Mutations in a minibinder against 1,4-dihydroxy-2-naphthoyl-CoA hydrolase

The target was 1,4-dihydroxy-2-naphthoyl-CoA hydrolase from Pseudomonadota.

Target sequence: MTQKAYETPIDIRYRDTDSMGHVSSPIYYDYMQSAYLEYMHDLLKLPKSEKLPHIMVKTSCDYVSQALYGDHLVVLSRVTKFGGKSFEMQHEMRLGDADGRVVANAASTHVMFDYEKQATYPVPDEFKTAVAALQEPVAMHEPA

Starting binder sequence: GVFFSEYSLEEMIEMLSAQLMAYQYLKRDLEEAGDDDREVLEEELEDIRQYFQEVFEQLEENGMDNEEVRELYDAFQQ

Folding the sequences together gives this model.
């Protein structure tokens, strides 16, 4: 079964669209970044005024179909891989809701980074556990 | 890819500087890695290296010939 995704709603603004009424390709990176931030601030319980202890070091986006001003998007984000000091995410952008037409597929890679120490660090086990809990299928069992 | 949507060139350069810094810290970590960690770090580094190569190629193709971009490229090559 597919893991649960973190859902971030996006309202497309007029300024996001080009003269043909379509969302401009670079804007999808902004949507991906928004989804990453929402997910990670929620996961880590950090206020949005605090910098996340990661550096996004790799990004890509595949454009599948058009979106227009006035459309609603939902970004479905999953952590898909843990490295030693990094993790990868996939961000599926769909029209309307989680079952809607795919608009774009984006990916990002993040390195664990402690800004105070100016150093990388291993992906913490607590981080992996939190990701697994958040991405668990709907019928999760709680241990006694 | 590289995008200039809502970001100034200065903001983009700062982002790339941070990305490159993290890459360089990982390279140092590889030099100090034990055998158990080496293969994982090498895979991580290779994926990120290929990404930076593509980024700098796209910057060159789009005529990004700014001194700050050249400094970032030189740092990436070292």
């Amino acid at each position: 079964m597919t893991q649960k995704a973190y859902e971030t709603p996006i309202d497309i603004r007029y300024r996001d669209t080009d003269s043909m009424g379509h969302v401009s390709s670079p804007i999808y990176y902004d949507y991906m970044q928004s989804a990453y931030l929402e997910y990670m601030h929620d996961l880590l319980k950090l206020p949005k005024s605090e910098k996340l202890p990661h550096i996004m070091v790799k990004t890509s986006c595949d454009y599948v179909s058009q979106a227009l001003y006035g459309d609603h998007l939902v970004v479905l984000s999953r952590v898909t891989k843990f490295g030693g000091k990094s993790f990868e995410m996939q961000h599926e952008m769909r029209l309307g809701d989680a079952d809607g037409r795919v608009v774009a597929n984006a990916a990002s890679t993040h390195v664990m980074f402690d800004y105070e120490k100016q150093a990388t660090y291993p992906v913490p086990d607590e981080f992996k556990t939190a990701v697994a809990a958040l991405q668990e299928p709907v019928a999760m069992h709680e241990p006694a | 890819g590289v995008f200039f949507s809502e970001y100034s060139l200065e903001e983009m350069i700062e982002m790339l500087s941070a990305q490159l810094m993290a890459y360089q810290y990982l390279k140092r970590d590889l030099e100090e890695a034990g055998d158990d960690d080496r293969e994982v770090l090498e895979e991580e580094l290779e994926d990120i290296r290929q990404y930076f190569q593509e980024v700098f190629e796209q910057l060159e193709e789009n005529g990004m010939d700014n001194e700050e971009v050249r400094e970032l490229y030189d740092a990436f090559q070292q």

Every structure here, and every verdict on whether a mutation strengthened binding, weakened it or left it alone, came from computation rather than measurement.

Trial 1. The first mutation, F3N, replaced a binder loop phenylalanine that rested against the target's Y29 and Y63. Predicted affinity was higher, and this became the working design. N3 made no lasting contact, but the binder's Y7 now lay against target Y29. Removing one aromatic ring may have let the loop settle with another in its place.

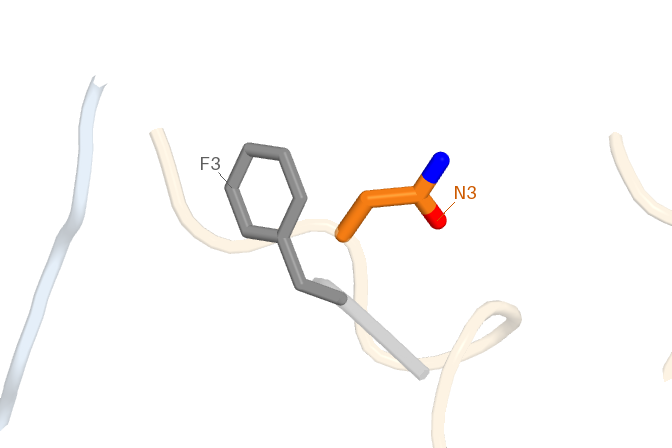
F3N, with the old binder laid onto the new pose, the old side chain gray and the new one orange; target residues, blue in close-ups, are too distant to appear here. Only one of the repeated predictions is pictured each time, with dashes for its possible hydrogen bonds; a bond that most other predictions lack is treated as absent in the text.

Trial 2. V40D put an acid in the binder's second helix, where valine had only grazed the target's G84. The mutation was expected to hurt and was dropped. D40 found no steady partner, and the binder's E44 lost a hydrogen bond to the backbone of target S86. A second negative charge one turn away may have disturbed that glutamate.

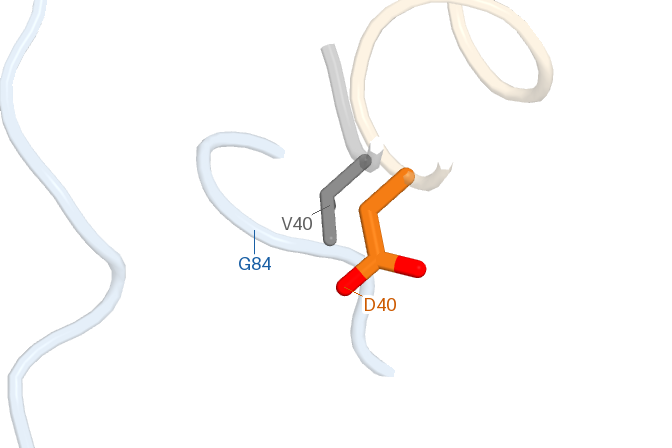
V40D beside the target's G84.

Trial 3. In the binder's first helix, A18N replaced an alanine in faint contact with the target's I55. The result was expected to be a stronger binder and was carried forward. N18 pressed against I55 and hydrogen-bonded to the backbone of target M56, while the pose shifted and binder Y7 gained a hydrogen bond to target T59. A short amide is well suited to the exposed backbone of a strand, which probably contributed.

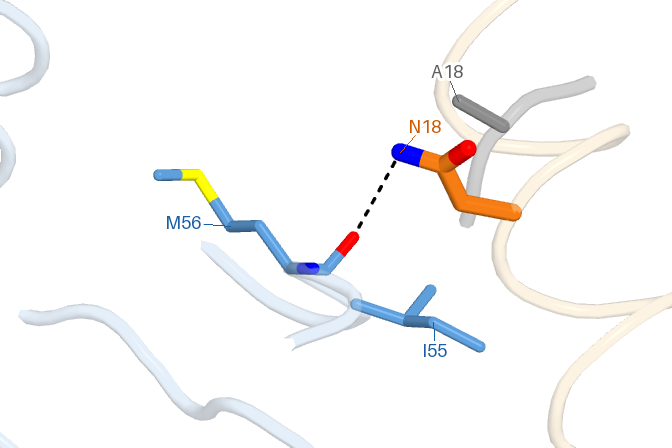
A18N with the target's I55 and M56.

Trial 4. One turn along, A22I enlarged an alanine nestled against the target's I55 and V111. Predicted affinity was far lower, so alanine stayed. I22 kept both neighbors and added target V57, but the binder's M21 came off target F113, its L26 came off target K85, and its Y7 lost the bond to target T59. The extra bulk probably wedged the helix away from the surface.

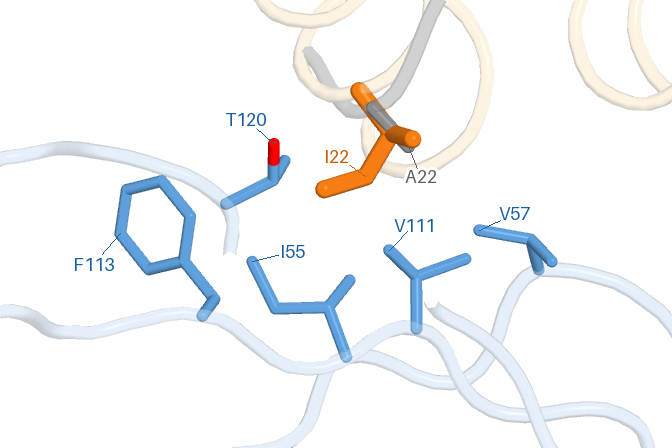
A22I among the target's I55, V57, V111, F113 and T120.

Trial 5. E6D shortened an acidic binder loop residue that lay against the target's Y63. Predicted affinity was essentially unchanged, and the working design kept glutamate. D6 still reached Y63, and binder Y7 gained packing against target T59. Either length of acid apparently served here.

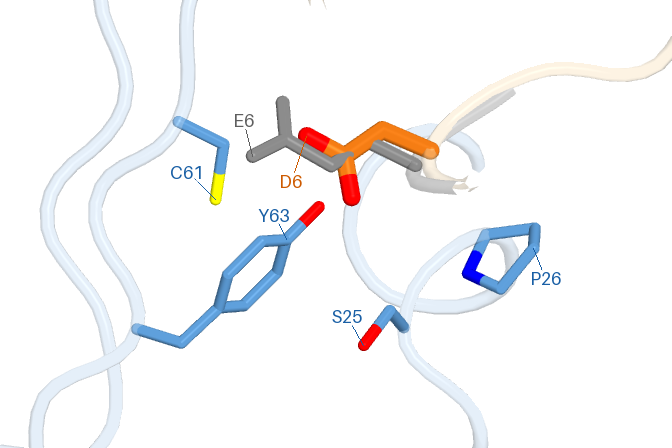
E6D near the target's S25, P26, C61 and Y63.

Trial 6. Y51F removed the hydroxyl from a tyrosine in the binder's second helix, which leaned on the target's V57 and K58 and hydrogen-bonded to both backbone and side chain of T59. By the model, this variant was far less likely to bind, and it was set aside. It could not be placed reliably on the target, so its contacts were unknown. The design at this stage may have depended on the hydroxyl's bonds.

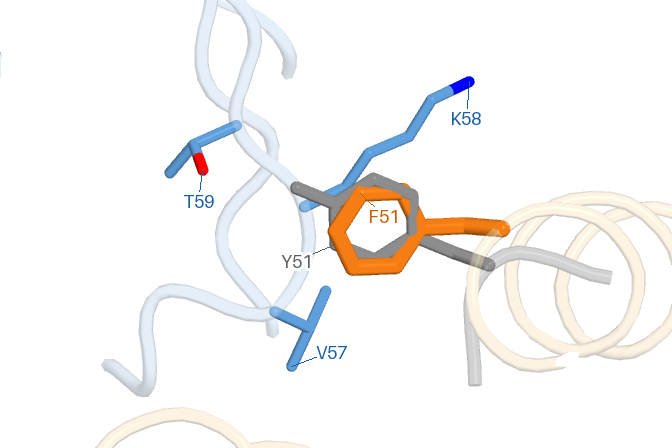
Y51F with the target's V57, K58 and T59.

Trial 7. F4E exchanged a binder loop phenylalanine, which had no stable partner on the target, for glutamate. This was expected to help, and it joined the working design. E4 had no stable partner either. Elsewhere, binder E54 formed a salt bridge with target K58, and binder Y51 lost its bond to the backbone of target T59. A polar residue may suit a loose loop better, though local contacts did not explain the gain.

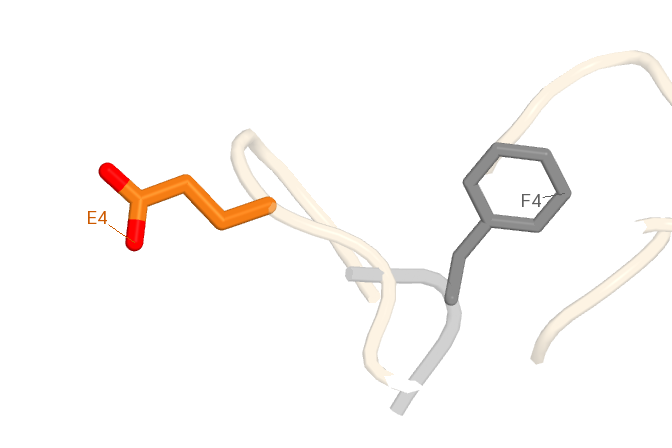
F4E, with the old binder laid onto the new pose and no target residue near enough to draw.

Trial 8. E11F replaced a glutamate in the binder's first helix that touched the target's Y29 and sat near its D30. The design became more likely to bind, by the model, and the mutation was kept. F11 lay against target Y29 and T59, and binder M15 settled onto target M56, V57 and K58, although binder L26 left target V111. Relief of the repulsion between two acids was a plausible cause.

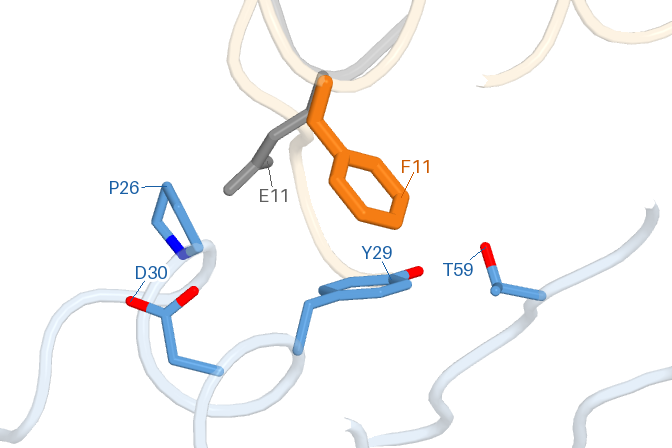
E11F among the target's P26, Y29, D30 and T59.

Trial 9. Y51F was tried again on the updated working design, where the tyrosine rested on the target's V57 and K58 without bonding to T59. This time predicted affinity held about level, and tyrosine was retained. F51 kept both contacts and added target T109. With the hydroxyl no longer engaged, removing it presumably cost little, a reminder that a mutation's effect depends on its background.

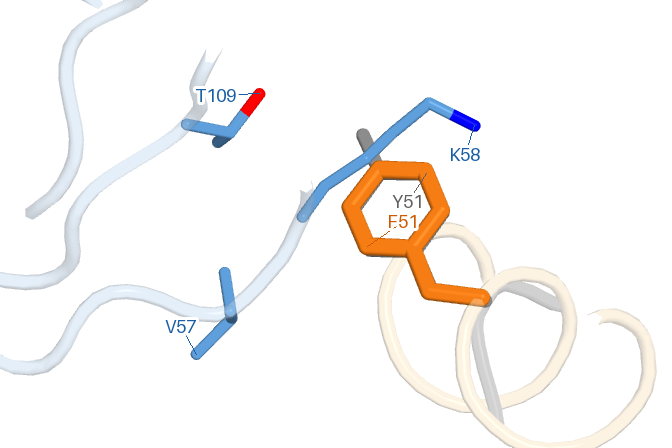
Y51F with the target's V57, K58 and T109.

Trial 10. Y25L altered a tyrosine in the binder's first helix that lay against the target's F113 and Q118 and hydrogen-bonded to the latter. The variant was expected to be a weaker binder and was discarded. L25 touched target F113 and T120 but lost Q118, and binder A22 parted from target I55. Leucine offered a greasy surface, but probably missed the ring's reach and polar tip.

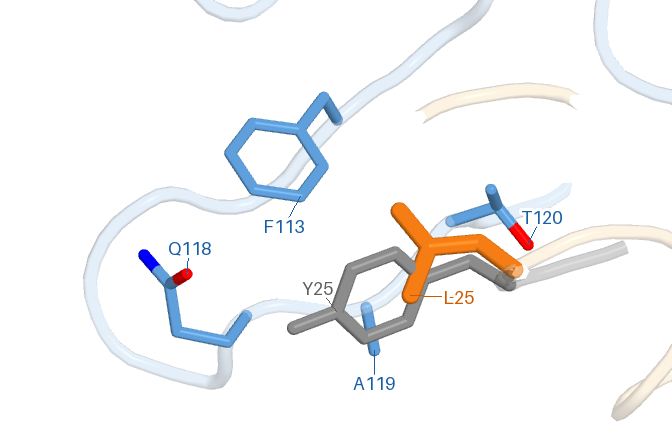
Y25L against the target's F113, Q118, A119 and T120.

Trial 11. Q19S shortened a glutamine in the same helix that touched the target's V57 and hydrogen-bonded to its backbone. The model found binding about equally likely, and glutamine remained. S19 preserved the backbone bond, which may have been what mattered. Binder I48 picked up contact with V57 and binder Y51 bonded to target T59, while binder E54 lost its salt bridge.

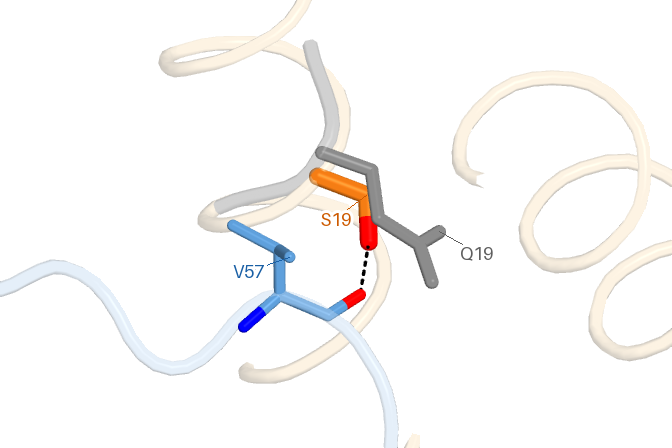
Q19S beside the target's V57.

Trial 12. Y25M put a flexible chain in place of the binder tyrosine that engaged the target's F113 and Q118. It was expected to hurt badly and was not adopted. M25 merely brushed target F113, Q118 and T120, and binder A22 again lost target I55. Together with the leucine result, this suggested that hydrophobicity alone could not replace tyrosine's flat ring and hydrogen bond.

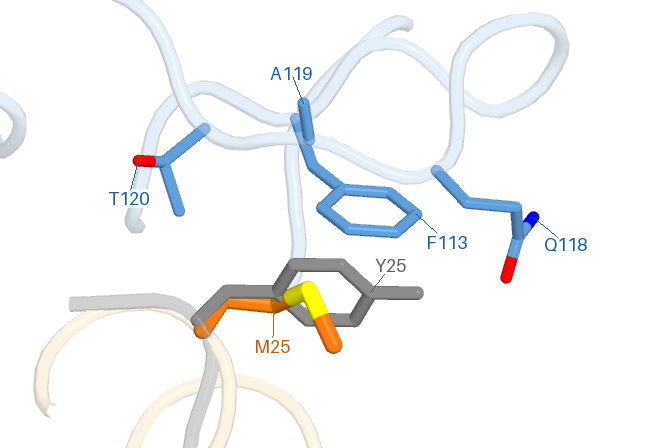
Y25M against the target's F113, Q118, A119 and T120.

Trial 13. Y7M changed the binder loop tyrosine that rested on the target's Y29 and hydrogen-bonded to its T59. There was little difference in predicted affinity, so the working design stood. M7 touched both residues, and new hydrogen bonds joined the backbones of binder N3 and target Y63 and linked binder S5 to target Y29. These may have offset the lost bond.

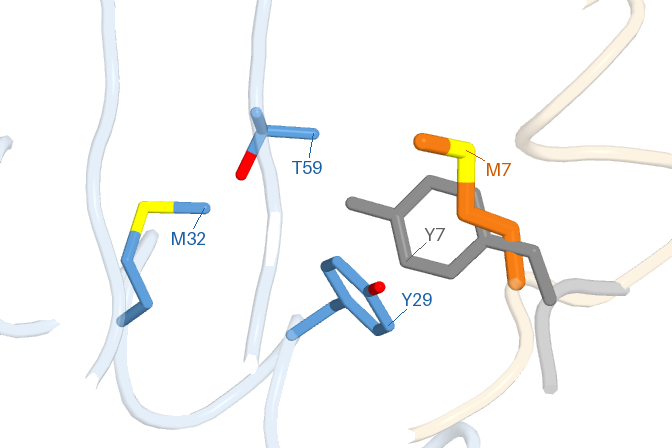
Y7M with the target's Y29, M32 and T59.

Trial 14. E4M replaced the binder loop glutamate, which by now just skimmed the target's Y63. Predicted affinity was lower, and glutamate stayed. M4 held no consistent contact, the pose moved, and binder E54 lost its salt bridge to target K58, though binder L26 regained target V111. Both hydrophobic residues seen at this position lacked that bridge, hinting at an indirect benefit from the acid.

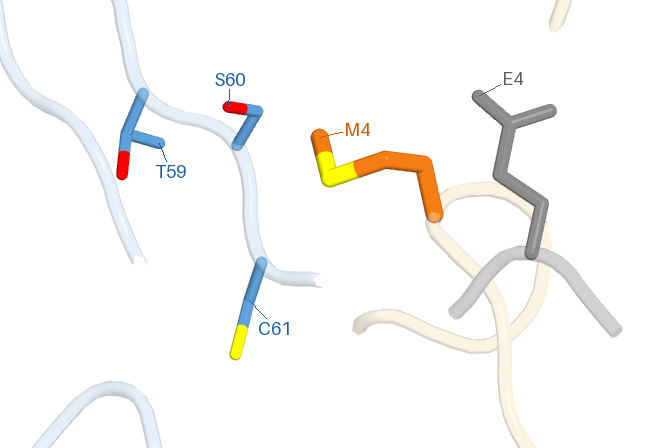
E4M, with the old binder laid onto the new pose, near the target's T59, S60 and C61.

Trial 15. Q19E placed an acid where the binder's glutamine touched the target's V57 and bonded to its backbone. The product was expected to be a much weaker binder and was rejected. E19 still touched V57 but bonded to target T59 instead, and in the shifted pose binder M15 lost target M56, V57 and K58. Glutamine and serine side chains can donate a hydrogen bond, whereas charged glutamate cannot, which may explain the difference.

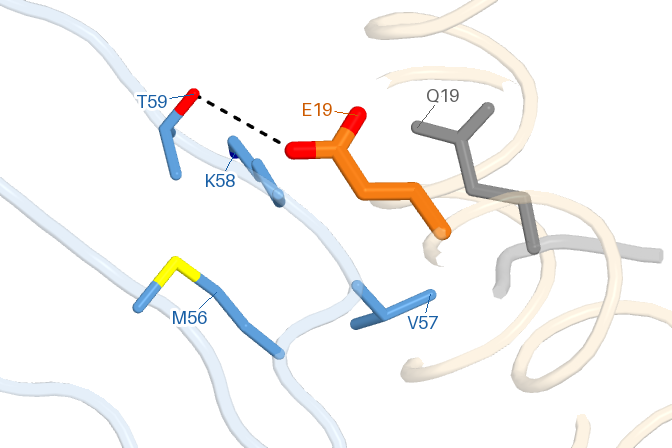
Q19E along the target's M56, V57, K58 and T59.

Trial 16. D29N neutralized an aspartate in the binder's first helix that formed a salt bridge with the target's K85 and a hydrogen bond with its T120. Binding became far less likely, by the model, and aspartate was kept. N29 held the hydrogen bond but lost the salt bridge. Because the two side chains are nearly the same shape, charge was probably decisive.

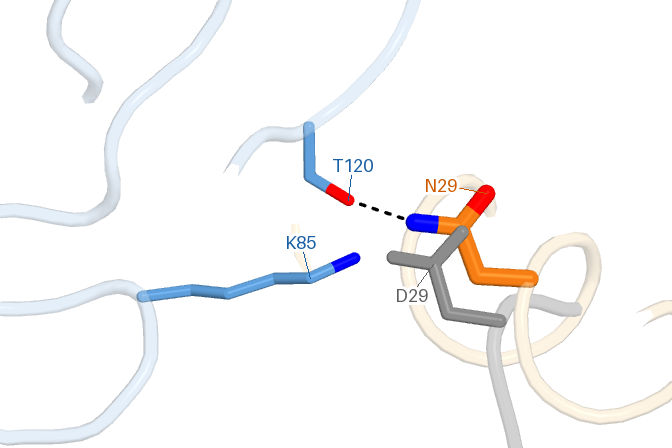
D29N with the target's K85 and T120.

Trial 17. F11V trimmed the binder phenylalanine lying against the target's Y29 and T59. It was expected neither to help nor to hurt appreciably, and phenylalanine stayed. V11 retained Y29, while binder Y7 gained contacts with target T59 and S60. A large ring appeared dispensable here.

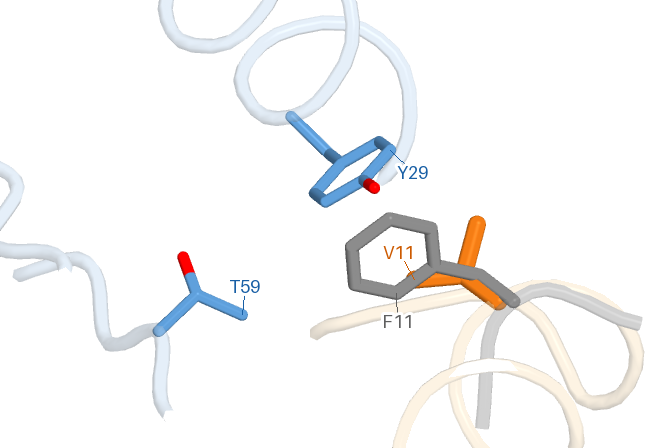
F11V beside the target's Y29 and T59.

Trial 18. F11R put a positive charge in place of the same ring, which contacted the target's Y29 and T59. Predicted affinity was again similar, leaving the working design unchanged. R11 lay along Y29 and formed a salt bridge with target D30, for no net gain. Since phenylalanine, valine and arginine fared alike, the earlier improvement here most likely came from removing glutamate.

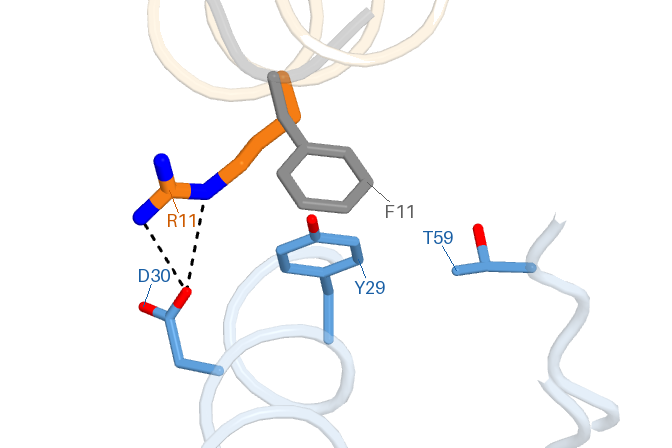
F11R with the target's Y29, D30 and T59.

Trial 19. A22L introduced leucine where the binder's alanine fitted against the target's I55 and V111. Predicted affinity fell sharply, and the mutation was left out. L22 touched target V57 instead, the pose changed, and binder Y25 lost its contact with target F113 and its hydrogen bond to target Q118. As with isoleucine, there seemed to be too little room beneath the helix.

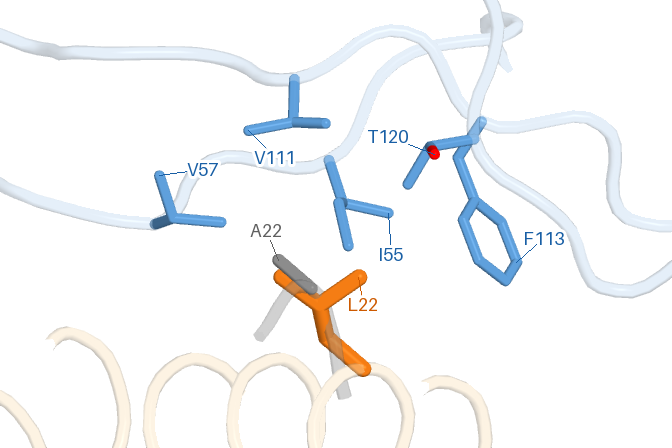
A22L among the target's I55, V57, V111, F113 and T120.

The best design overall was the one reached in trial 8, carrying F3N+F4E+E11F+A18N. It was expected to be a far stronger binder than the starting design, and its interface was modelled with confidence.

Final binder sequence: GVNESEYSLEFMIEMLSNQLMAYQYLKRDLEEAGDDDREVLEEELEDIRQYFQEVFEQLEENGMDNEEVRELYDAFQQ

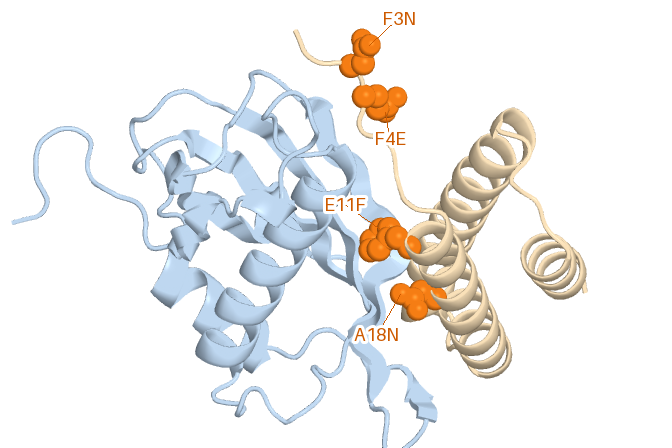
The whole final complex, with the target pale blue, the binder pale orange and the side chains that differ from the start as orange spheres.

Against this target, the predictions favored a first helix lying close along the strand from I55 to T59. On the binder, that meant a small alanine at 22, with asparagine at 18 and glutamine or serine at 19 to hydrogen-bond to the strand's backbone. They also favored tyrosine at 25 against target F113 and Q118, and a negative charge at 29 facing target K85. Binder M15, E44 and E54 supplied packing, hydrogen bonds and a salt bridge, respectively, though none was itself mutated.

Binder position 11 accepted aromatic, aliphatic or basic side chains, positions 3 and 4 did better with the polar residues tried, and Y51 seemed to need its hydroxyl only while bonded to target T59. By the model, the things to avoid in the binder were bulk at 22, leucine or methionine at 25, loss of the charge at 29, and acids at 11, 19 or 40.